# Nanobody changes against a stress-response A/B barrel protein

The target is a stress-response A/B barrel domain-containing protein from Atheliaceae.

Target sequence: MTIYHILLIKFKPEATAEQRQDWVTRLIQLGKTIPAVKAVNTGKKIAGTYDKGWDEGAVLLFDNAEGLQEYLPHADHLAFIAQGSEIVIDGTVFDIDTSES

Starting nanobody, numbered sequentially rather than by an antibody scheme: QVKLEESGGGLVQAGGSLRLSCAASGRTFSIYVMGWFRQTPGKERELVAAIFIDTGVTHYADSVKGRFTISRDNAKSTVYLQMNSLKPEDTAVYYCAALLRNGTGFYWGPGTQVTVSS

This is the structural model for those sequences.
């Protein structure tokens, strides 16, 4: 039914608040330019002792595995990652297929 | 981690062909996607072509579809960009790039110049 593509990243210490917000804005734009991306869920981080220092998080929604496979090599997605490499020093992705719960 | 080395750039007449190579070394088993970007002075790098290492699925920029072909040789940890029907607007520095499976980074090669004379 729905794929949750869960993303966590760390910004470089020198990344400004404006650069960090721009990154979030560009991520949201992927949901507008890539048809397979059905939603981009972002929000304000709630600080906690177990976040392992991750600065930002998002969940992208896809209808199925085929949609995720269309997204991963998509030119806009790759350009987003390349542009983000200027201010992002680490990231991790965890994918969940909710049809199997 | 991962090191990328491009080769095959140069000067060619419009209508001609070049084949770029990008050899990966280091922890190459972690590479998920490899591809090519290009850059002209004063502009940002733009995606030209990409290939998923495991599946062979490819993507191309609209401006190069039908003229450029990306391919891979997994035994050599190498990807190729065959560039046919070259145009002066294809003139740029071409950079190889690799994305790792766990999202830990985007690695760049040093770049190779392609110049297409009219």
């Amino acid at each position: 039914m729905t794929i949750y593509h869960i993303l966590l990243i760390k910004f470089k210490p020198e990344a400004t608040a404006e650069q960090r917000q721009d990154w979030v804005t560009r991520l949201i734009q992927l949901g507008k330019t890539i048809p397979a991306v059905k939603a981009v869920n972002t929000g304000k981080k709630i600080a906690g002792t177990y976040d392992k220092g991750w600065d930002e998080g998002a969940v992208l929604l896809f209808d199925n595995a085929e949609g995720l496979q269309e997204y991963l090599p998509h030119a806009d997605h790759l350009a987003f990652i390349a542009q983000g490499s200027e201010i992002v020093i680490d990231g991790t992705v965890f994918d969940i297929d909710t049809s199997e719960s | 981690q991962v090191k990328l080395e491009e080769s095959g750039g140069g000067l060619v007449q419009a209508g001609g062909s070049l084949r770029l190579s990008c050899a990966a070394s280091g922890r190459t088993f972690s590479i998920y996607v490899m591809g090519w970007f290009r850059q002209t002075p004063g502009k940002e790098r733009e995606l030209v072509a990409a290939i998923f290492i495991d599946t062979g699925v490819t993507h191309y920029a609209d401006s190069v579809k039908g003229r450029f072909t990306i391919s891979r040789d997994n035994a050599k940890s190498t990807v190729y960009l065959q560039m046919n029907s070259l145009k002066p607007e294809d003139t740029a520095v071409y950079y190889c790039a690799a994305l790792l499976r766990n999202g830990t980074g985007f690695y760049w090669g040093p770049g190779t110049q392609v110049t297409v004379s009219s």

All structures and binding effects here are computed estimates that experiments would have to confirm.

## Round 1: Phe52→Lys

The binder's Phe52, in CDR2, has no assignable contacts because the starting design lacks a reliable pose. The binder bearing Phe52→Lys is predicted to stick to the target about as well as the running best, which is still the starting design. Replacing the aromatic ring with a flexible, positive chain leaves the pose unsettled, and Phe52 stays.

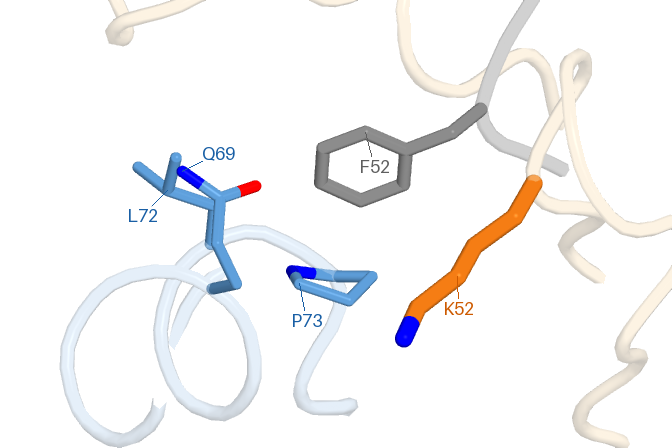
Phe52→Lys, with the old side chain in gray, the new one in orange, and target residues Gln69, Leu72 and Pro73 in blue. Throughout, dashed lines are the polar contacts of just the one model drawn; a bond that most other predictions lack is treated as absent in the text.

## Round 2: Val57→Leu

Val57, also in the binder's CDR2, likewise has no known partner. Variant Val57→Leu is predicted to preserve affinity. The longer hydrophobic side chain yields no dependable placement on the target, and the change is set aside.

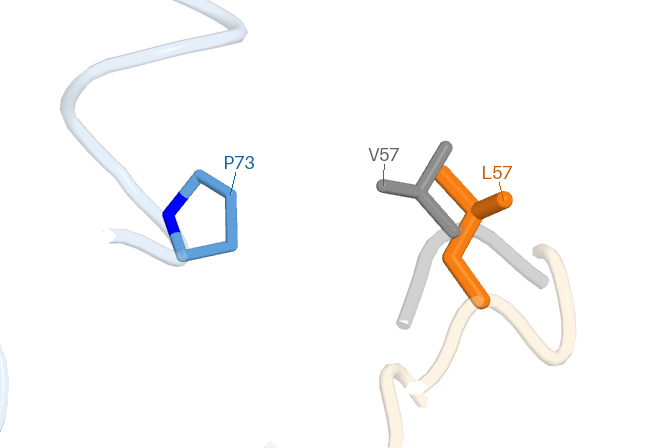
Val57→Leu, shown with target Pro73.

## Round 3: Tyr32→Lys

The binder's Tyr32 lies in CDR1, its contacts undetermined. With Tyr32→Lys in place, the target is expected to be engaged about as well as by the running best. A positive charge here does not settle the binding mode, so tyrosine remains.

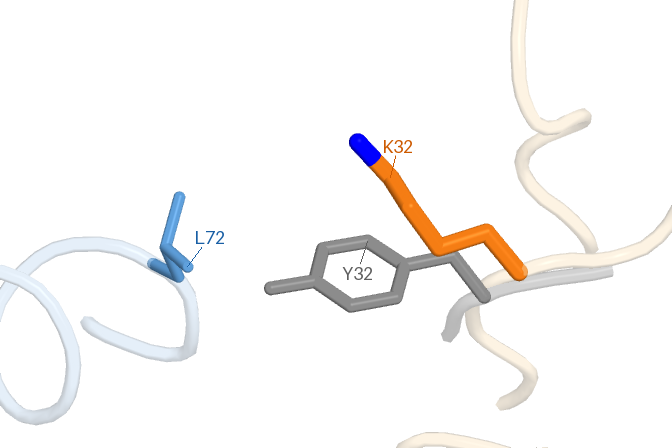
Tyr32→Lys, shown with target Leu72.

## Round 4: Gly103→Pro

Gly103 is a flexible point in the binder's CDR3, with no established contact. Under Gly103→Pro, predicted affinity holds roughly steady. Proline restricts the backbone, but the complex is still uncertain and the change is dropped.

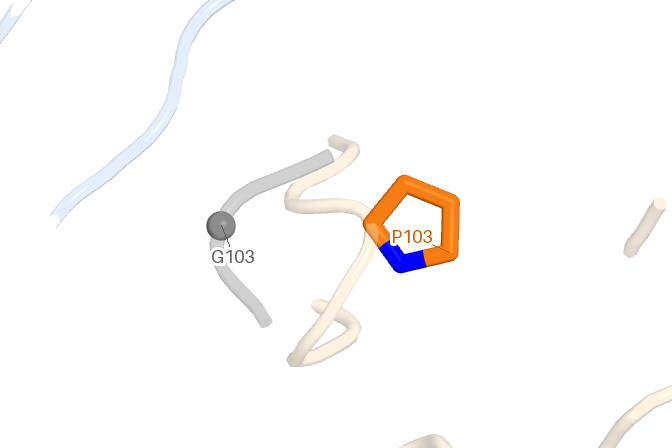
Gly103→Pro, with the old binder laid onto the new pose and no target residue near enough to draw.

## Round 5: Phe106→Ile

What the binder's Phe106, further along CDR3, touches is also unresolved. For Phe106→Ile, computed binding is about the same. Neither the ring nor the smaller branched side chain gives a trustworthy pose, so the tie says little about what this position needs. Phe106 is retained.

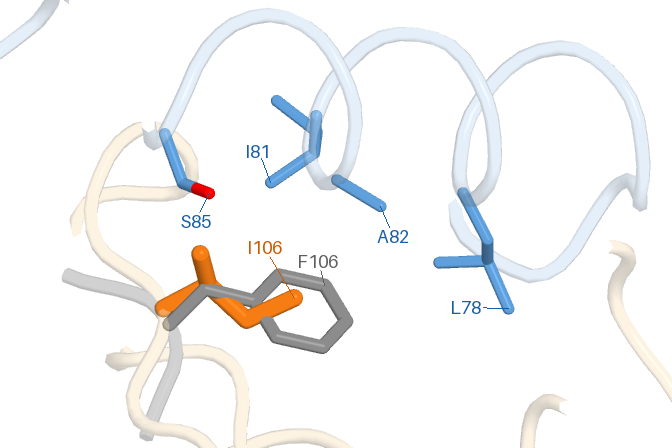
Phe106→Ile, shown with target Leu78, Ile81, Ala82 and Ser85.

## Round 6: Val57→Thr

This change swaps a methyl for a hydroxyl on the binder's Val57, which still has no defined contacts. The predicted affinity class for Val57→Thr is essentially unaltered. The pose stays uncertain, and the starting design remains the running best.

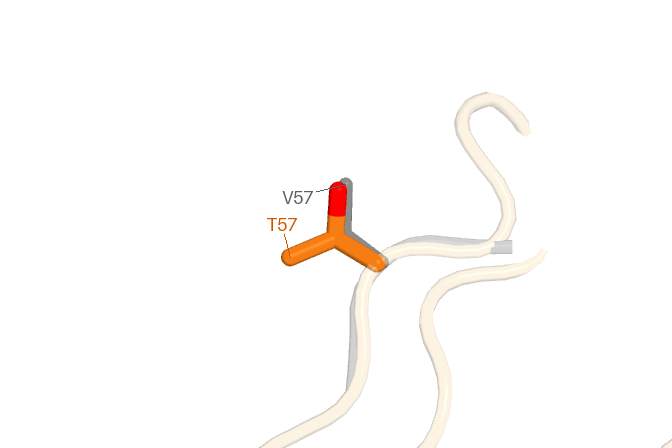
Val57→Thr, with the old binder superposed on the new pose and no target residue within drawing range.

## Round 7: Phe52→His

The binder's Phe52, so far without a definite partner, is exchanged for a smaller, polar ring. The binder bearing Phe52→His is predicted to stick to the target better than the running best, and takes its place.

A defined pose now appears, with His52 hydrogen-bonding to target Gln69 and packing against Leu72, both helical residues. Histidine probably suits this mixed patch because it combines a flat packing face with hydrogen-bonding nitrogens. Phenylalanine offers only the face, and lysine has a polar tip but no ring.

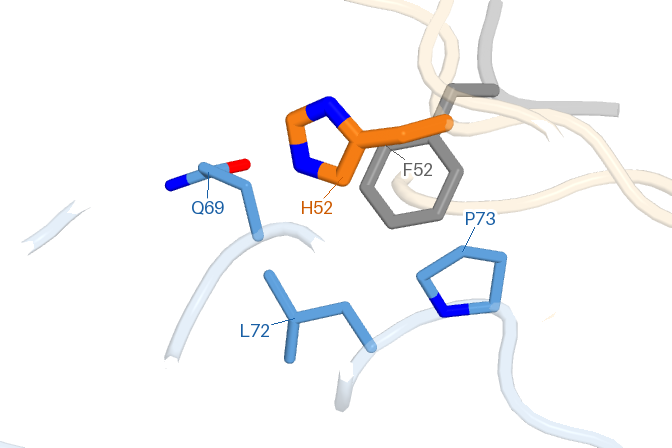
Phe52→His, shown with target Gln69, Leu72 and Pro73.

## Round 8: Tyr32→Asp

In the new pose, the binder's Tyr32 rests against target Leu72. Variant Tyr32→Asp is predicted to enhance affinity and is carried forward alongside His52.

Asp32 only grazes Leu72, so its own contacts do not explain the gain. Elsewhere, the binder's His52 adds packing on target Pro73 and its His59 forms a hydrogen bond to the backbone of target Ala75, while its Leu99 leaves target Ile81. Removing the bulky ring may let CDR2 seat more closely. Lysine was tried only before a pose existed, so the roles of size and charge cannot be separated.

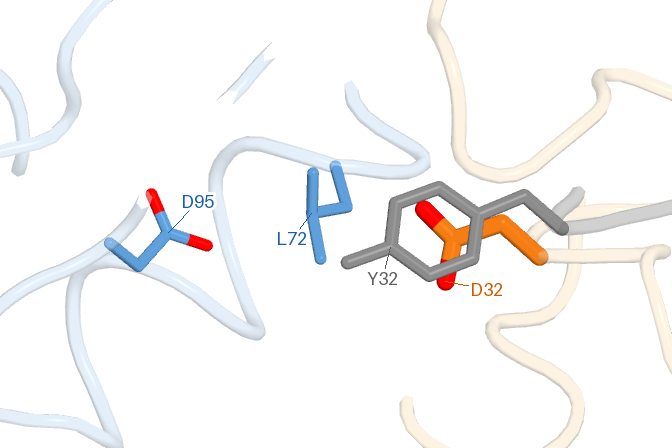
Tyr32→Asp, shown with target Leu72 and Asp95.

## Round 9: Thr104→Val

Thr104, in the binder's CDR3, packs against Asp90 and Gly91 on a target strand. With Thr104→Val in place, the target is predicted to be engaged less well than by the running best, so threonine stays.

Val104 keeps Gly91 but trades Asp90 for the target's hydrophobic Leu7 and Ile9. The binder's framework Phe37 reaches target Ala82, while its Val57 loses target Gln69. Valine has threonine's shape without the hydroxyl, so it may be a poorer neighbour for aspartate and draw the loop toward nonpolar residues, at a cost to CDR2.

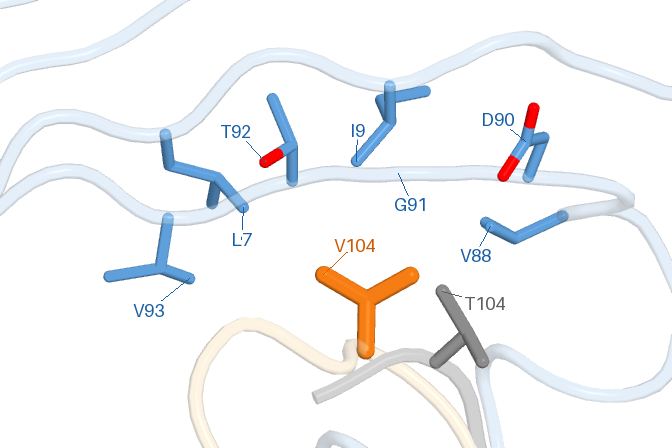
Thr104→Val, shown with target Leu7, Ile9, Asp90, Gly91 and nearby strand residues.

## Round 10: Val57→Asn

The binder's Val57 now lies against target Gln69 and Glu70. Under Val57→Asn, predicted affinity goes down, and the change is discarded.

Asn57 merely brushes Gln69, Glu70 and Pro73. An amide might seem a good match for these partners, but glutamine and glutamate also have nonpolar stems. Valine probably fits against those, whereas asparagine gives up the packing without gaining a hydrogen bond.

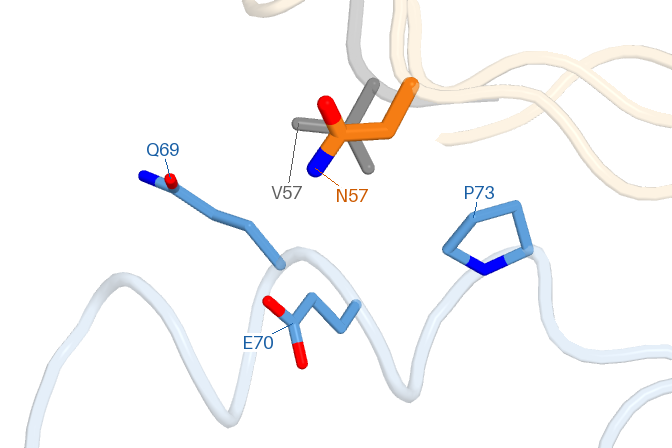
Val57→Asn, shown with target Gln69, Glu70 and Pro73.

## Round 11: Val33→Phe

Val33, in the binder's CDR1, nestles against target Leu72, Pro73 and Leu78. For Val33→Phe, computed binding is far lower, and valine is kept.

The variant no longer has a reliable pose. Phenylalanine matches the hydrophobic character of this patch, so the likely problem is size: valine may already fill the space, leaving a ring to push the partners apart.

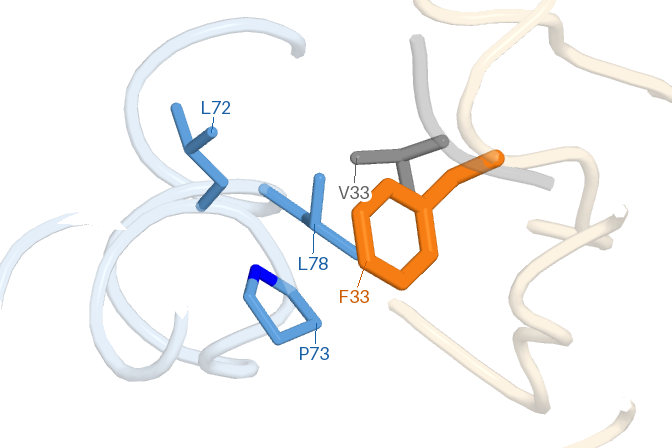
Val33→Phe, shown with target Leu72, Pro73 and Leu78.

## Round 12: Ala50→Arg

The binder's Ala50, in CDR2, sets its methyl group against Pro73 in a target loop. The predicted affinity class for Ala50→Arg is severely compromised, and the running best stands.

Again no dependable pose survives. A contact made by so short a side chain implies a close approach, which probably leaves arginine neither room for its length nor a partner for its charge.

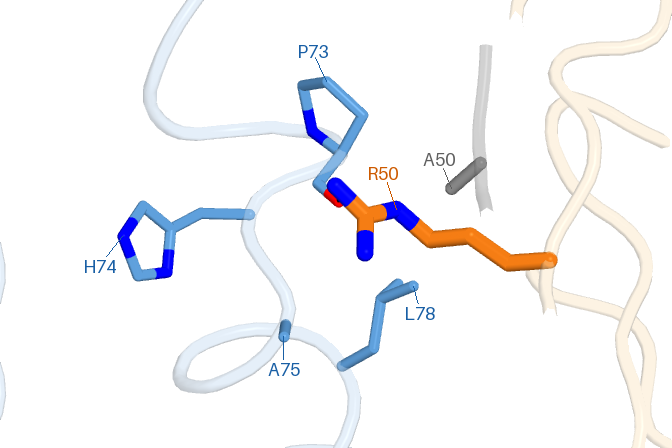
Ala50→Arg, shown with target Pro73, His74, Ala75 and Leu78.

## Round 13: Asn102→Gly

Asn102, in the binder's CDR3, skims the target strand at Gly91, Thr92 and Val93. The binder bearing Asn102→Gly is predicted to stick better than the running best, so Gly102 joins Asp32 and His52.

Gly102 touches the same three residues just as lightly. The differences lie nearby, where the binder's Leu99 regains target Ile81 and its Thr104 comes off target Gly91. Glycine may allow a loop shape that seats Leu99 on the helix, while sacrificing a side chain that contributed little.

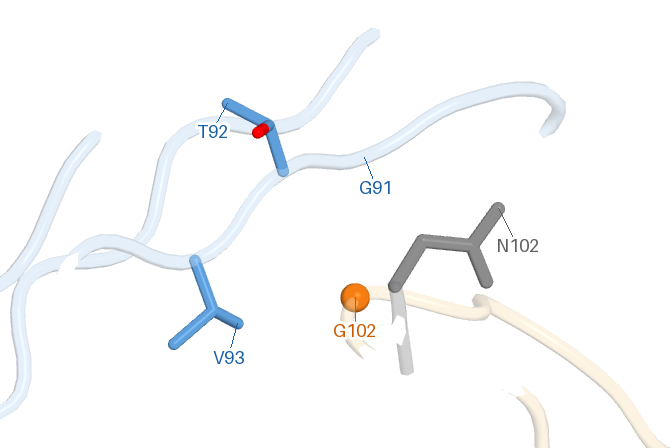
Asn102→Gly, shown with target Gly91, Thr92 and Val93.

## Round 14: Thr58→Ile

The binder's Thr58, in CDR2, makes only glancing contact with target Pro73. Variant Thr58→Ile is predicted to lower affinity sharply and is not adopted.

Ile58 has no consistent target contact, and both its neighbours suffer. Val57 loses target Gln69, and His59 loses both its packing on target Pro73 and its hydrogen bond to the Ala75 backbone. The binder's Thr104 returns to target Gly91. Thr58 therefore seems to matter indirectly, perhaps by holding this stretch of CDR2 in position.

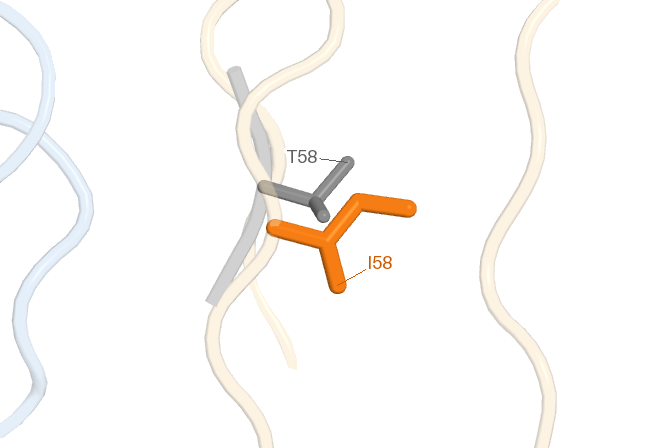
Thr58→Ile, with no target residue close enough to draw.

## Round 15: Gly105→Arg

Gly105, in the binder's CDR3, lightly touches Ile81 and Ser85 on a target helix. With Gly105→Arg in place, the target is predicted to be engaged far less well than by the running best, so glycine stays.

Arg105 packs on target Ile89 and hydrogen-bonds to its backbone. The binder's Gly102 also gains a backbone-to-backbone hydrogen bond with target Val93, its Phe37 meets Ala82, and its His52 meets Gln69. However, the binder's Val57, Leu99 and Thr104 lose target Gln69, Ile81 and Val88, respectively. Accommodating arginine apparently shifts the binder, and the new hydrogen bonds do not make up for the displaced packing.

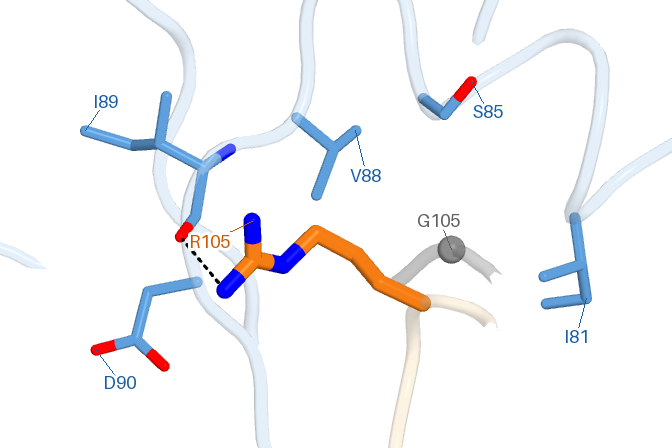
Gly105→Arg, shown with target Ile81, Ser85, Val88, Ile89 and Asp90.

## Round 16: Thr104→Val

With Gly102 present, the binder's Thr104 sits against target Val88 and Asp90, a different setting from round 9. Under Thr104→Val, predicted affinity goes down steeply, and threonine is retained.

Val104 packs only on target Gly91. The binder's Phe37 gains target Leu78 and Ala82, but its Val57 loses Gln69 and its His59 loses the hydrogen bond to Ala75. In both backgrounds valine leaves Asp90 and CDR2 loosens, which suggests that the hydroxyl helps position the binder, although no hydrogen bond from it is seen.

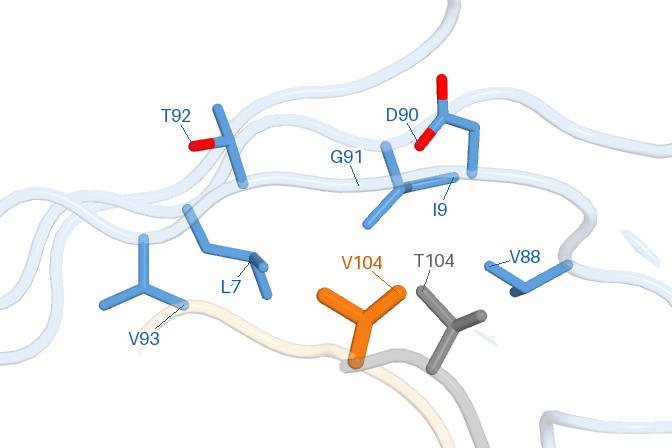
Thr104→Val, shown with target Val88, Asp90, Gly91 and surrounding residues including Leu7 and Ile9.

## Round 17: Val57→Leu

The binder's Val57, which had no known partner when leucine was tried in round 2, now packs on target Gln69. For Val57→Leu, computed binding is lower, and the change is dropped.

Leu57 covers both Gln69 and Glu70, while the binder's His52 gains target Gln69 and its Thr104 gains Gly91. Yet its His59 loses the hydrogen bond to the target's Ala75 backbone, perhaps because the longer side chain nudges CDR2 out of place. Together with asparagine, this points to a preference for a compact nonpolar residue. The earlier ties for leucine and threonine probably reflect the absence of a pose.

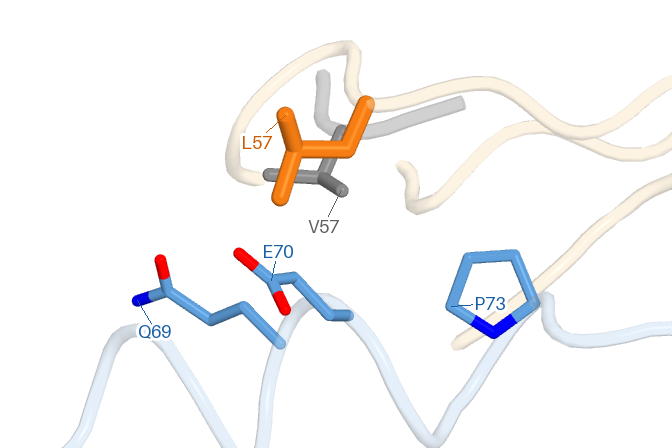
Val57→Leu, shown with target Gln69, Glu70 and Pro73.

## Round 18: Gly105→Asn

The binder's Gly105, still just brushing target Ile81 and Ser85, receives a short polar side chain. The predicted affinity class for Gly105→Asn is compromised, and glycine remains.

Asn105 makes only faint contact with target Ile81, Ser85, Val88 and Ile89. The binder's His52 gains Gln69 and its Thr104 gains Gly91, but the same packing disappears as with arginine: Val57 on Gln69, Leu99 on Ile81 and Thr104 on Val88. This shared pattern suggests that the loop needs glycine's small size or backbone freedom here.

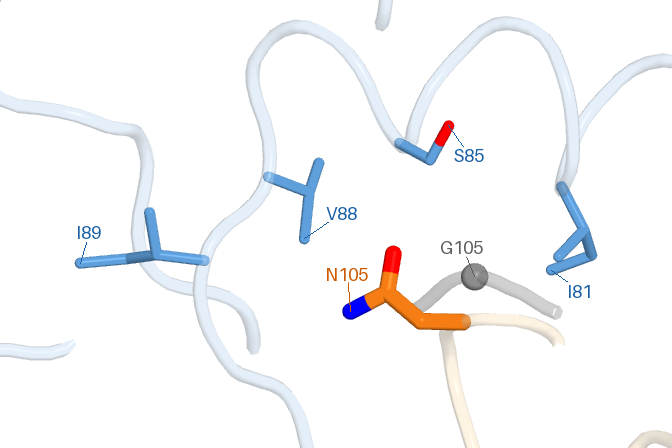
Gly105→Asn, shown with target Ile81, Ser85, Val88 and Ile89.

## The best design and what the target favors

The best design overall comes from round 13 and carries Tyr32→Asp/Phe52→His/Asn102→Gly. It is predicted to bind far better than the starting nanobody, with moderate confidence in the modelled interface.

Final sequence: QVKLEESGGGLVQAGGSLRLSCAASGRTFSIDVMGWFRQTPGKERELVAAIHIDTGVTHYADSVKGRFTISRDNAKSTVYLQMNSLKPEDTAVYYCAALLRGGTGFYWGPGTQVTVSS

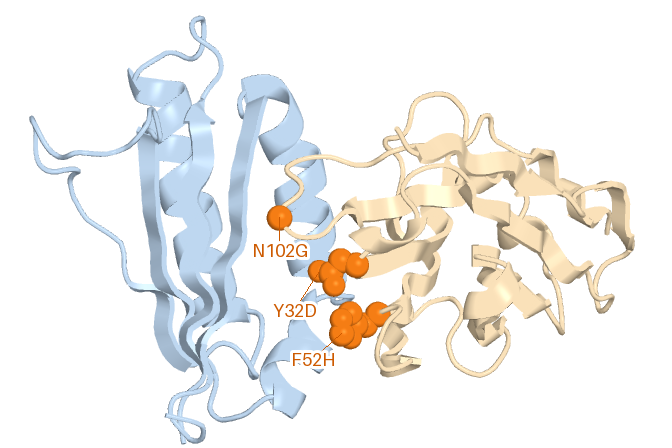
The whole final complex, with the target in pale blue, the binder in pale orange and the side chains that differ from the start as orange spheres.

The predictions favor a close, largely nonpolar fit around target Leu72, Pro73 and Leu78. Small binder side chains suit this patch, with Val33 touching all three and Ala50 resting on Pro73, while framework Leu47 covers Ala75 and Leu78. Position 52 favors a compact polar ring: histidine packs on Leu72 and Pro73, although its initial hydrogen bond to Gln69 is absent from the final model. The binder's Thr55 and Val57 lie against target Gln69. Its His59 spans target Pro73, His74 and Ala75 and hydrogen-bonds to the Ala75 backbone, a bond lost in several variants predicted to bind less well.

In CDR3, the models place hydrophobic residues on the target helix, with Leu99 on Ile81 and Phe106 on Leu78, Ile81 and Ala82. They favor a small hydroxyl-bearing residue at binder position 104, beside target Val88 and Asp90. Binder residues that hardly touch the target matter too, with Asp32, Thr58, Gly102 and Gly105 preferred, probably because they let their neighbours seat well.

The predictions argue against bulk at binder positions 33 and 50, a longer side chain or an amide at 57, nonpolar replacements for the threonines at 58 and 104, and an added side chain at 105. Above all, they favor keeping CDR2 and CDR3 seated together over adding local contacts that displace either loop.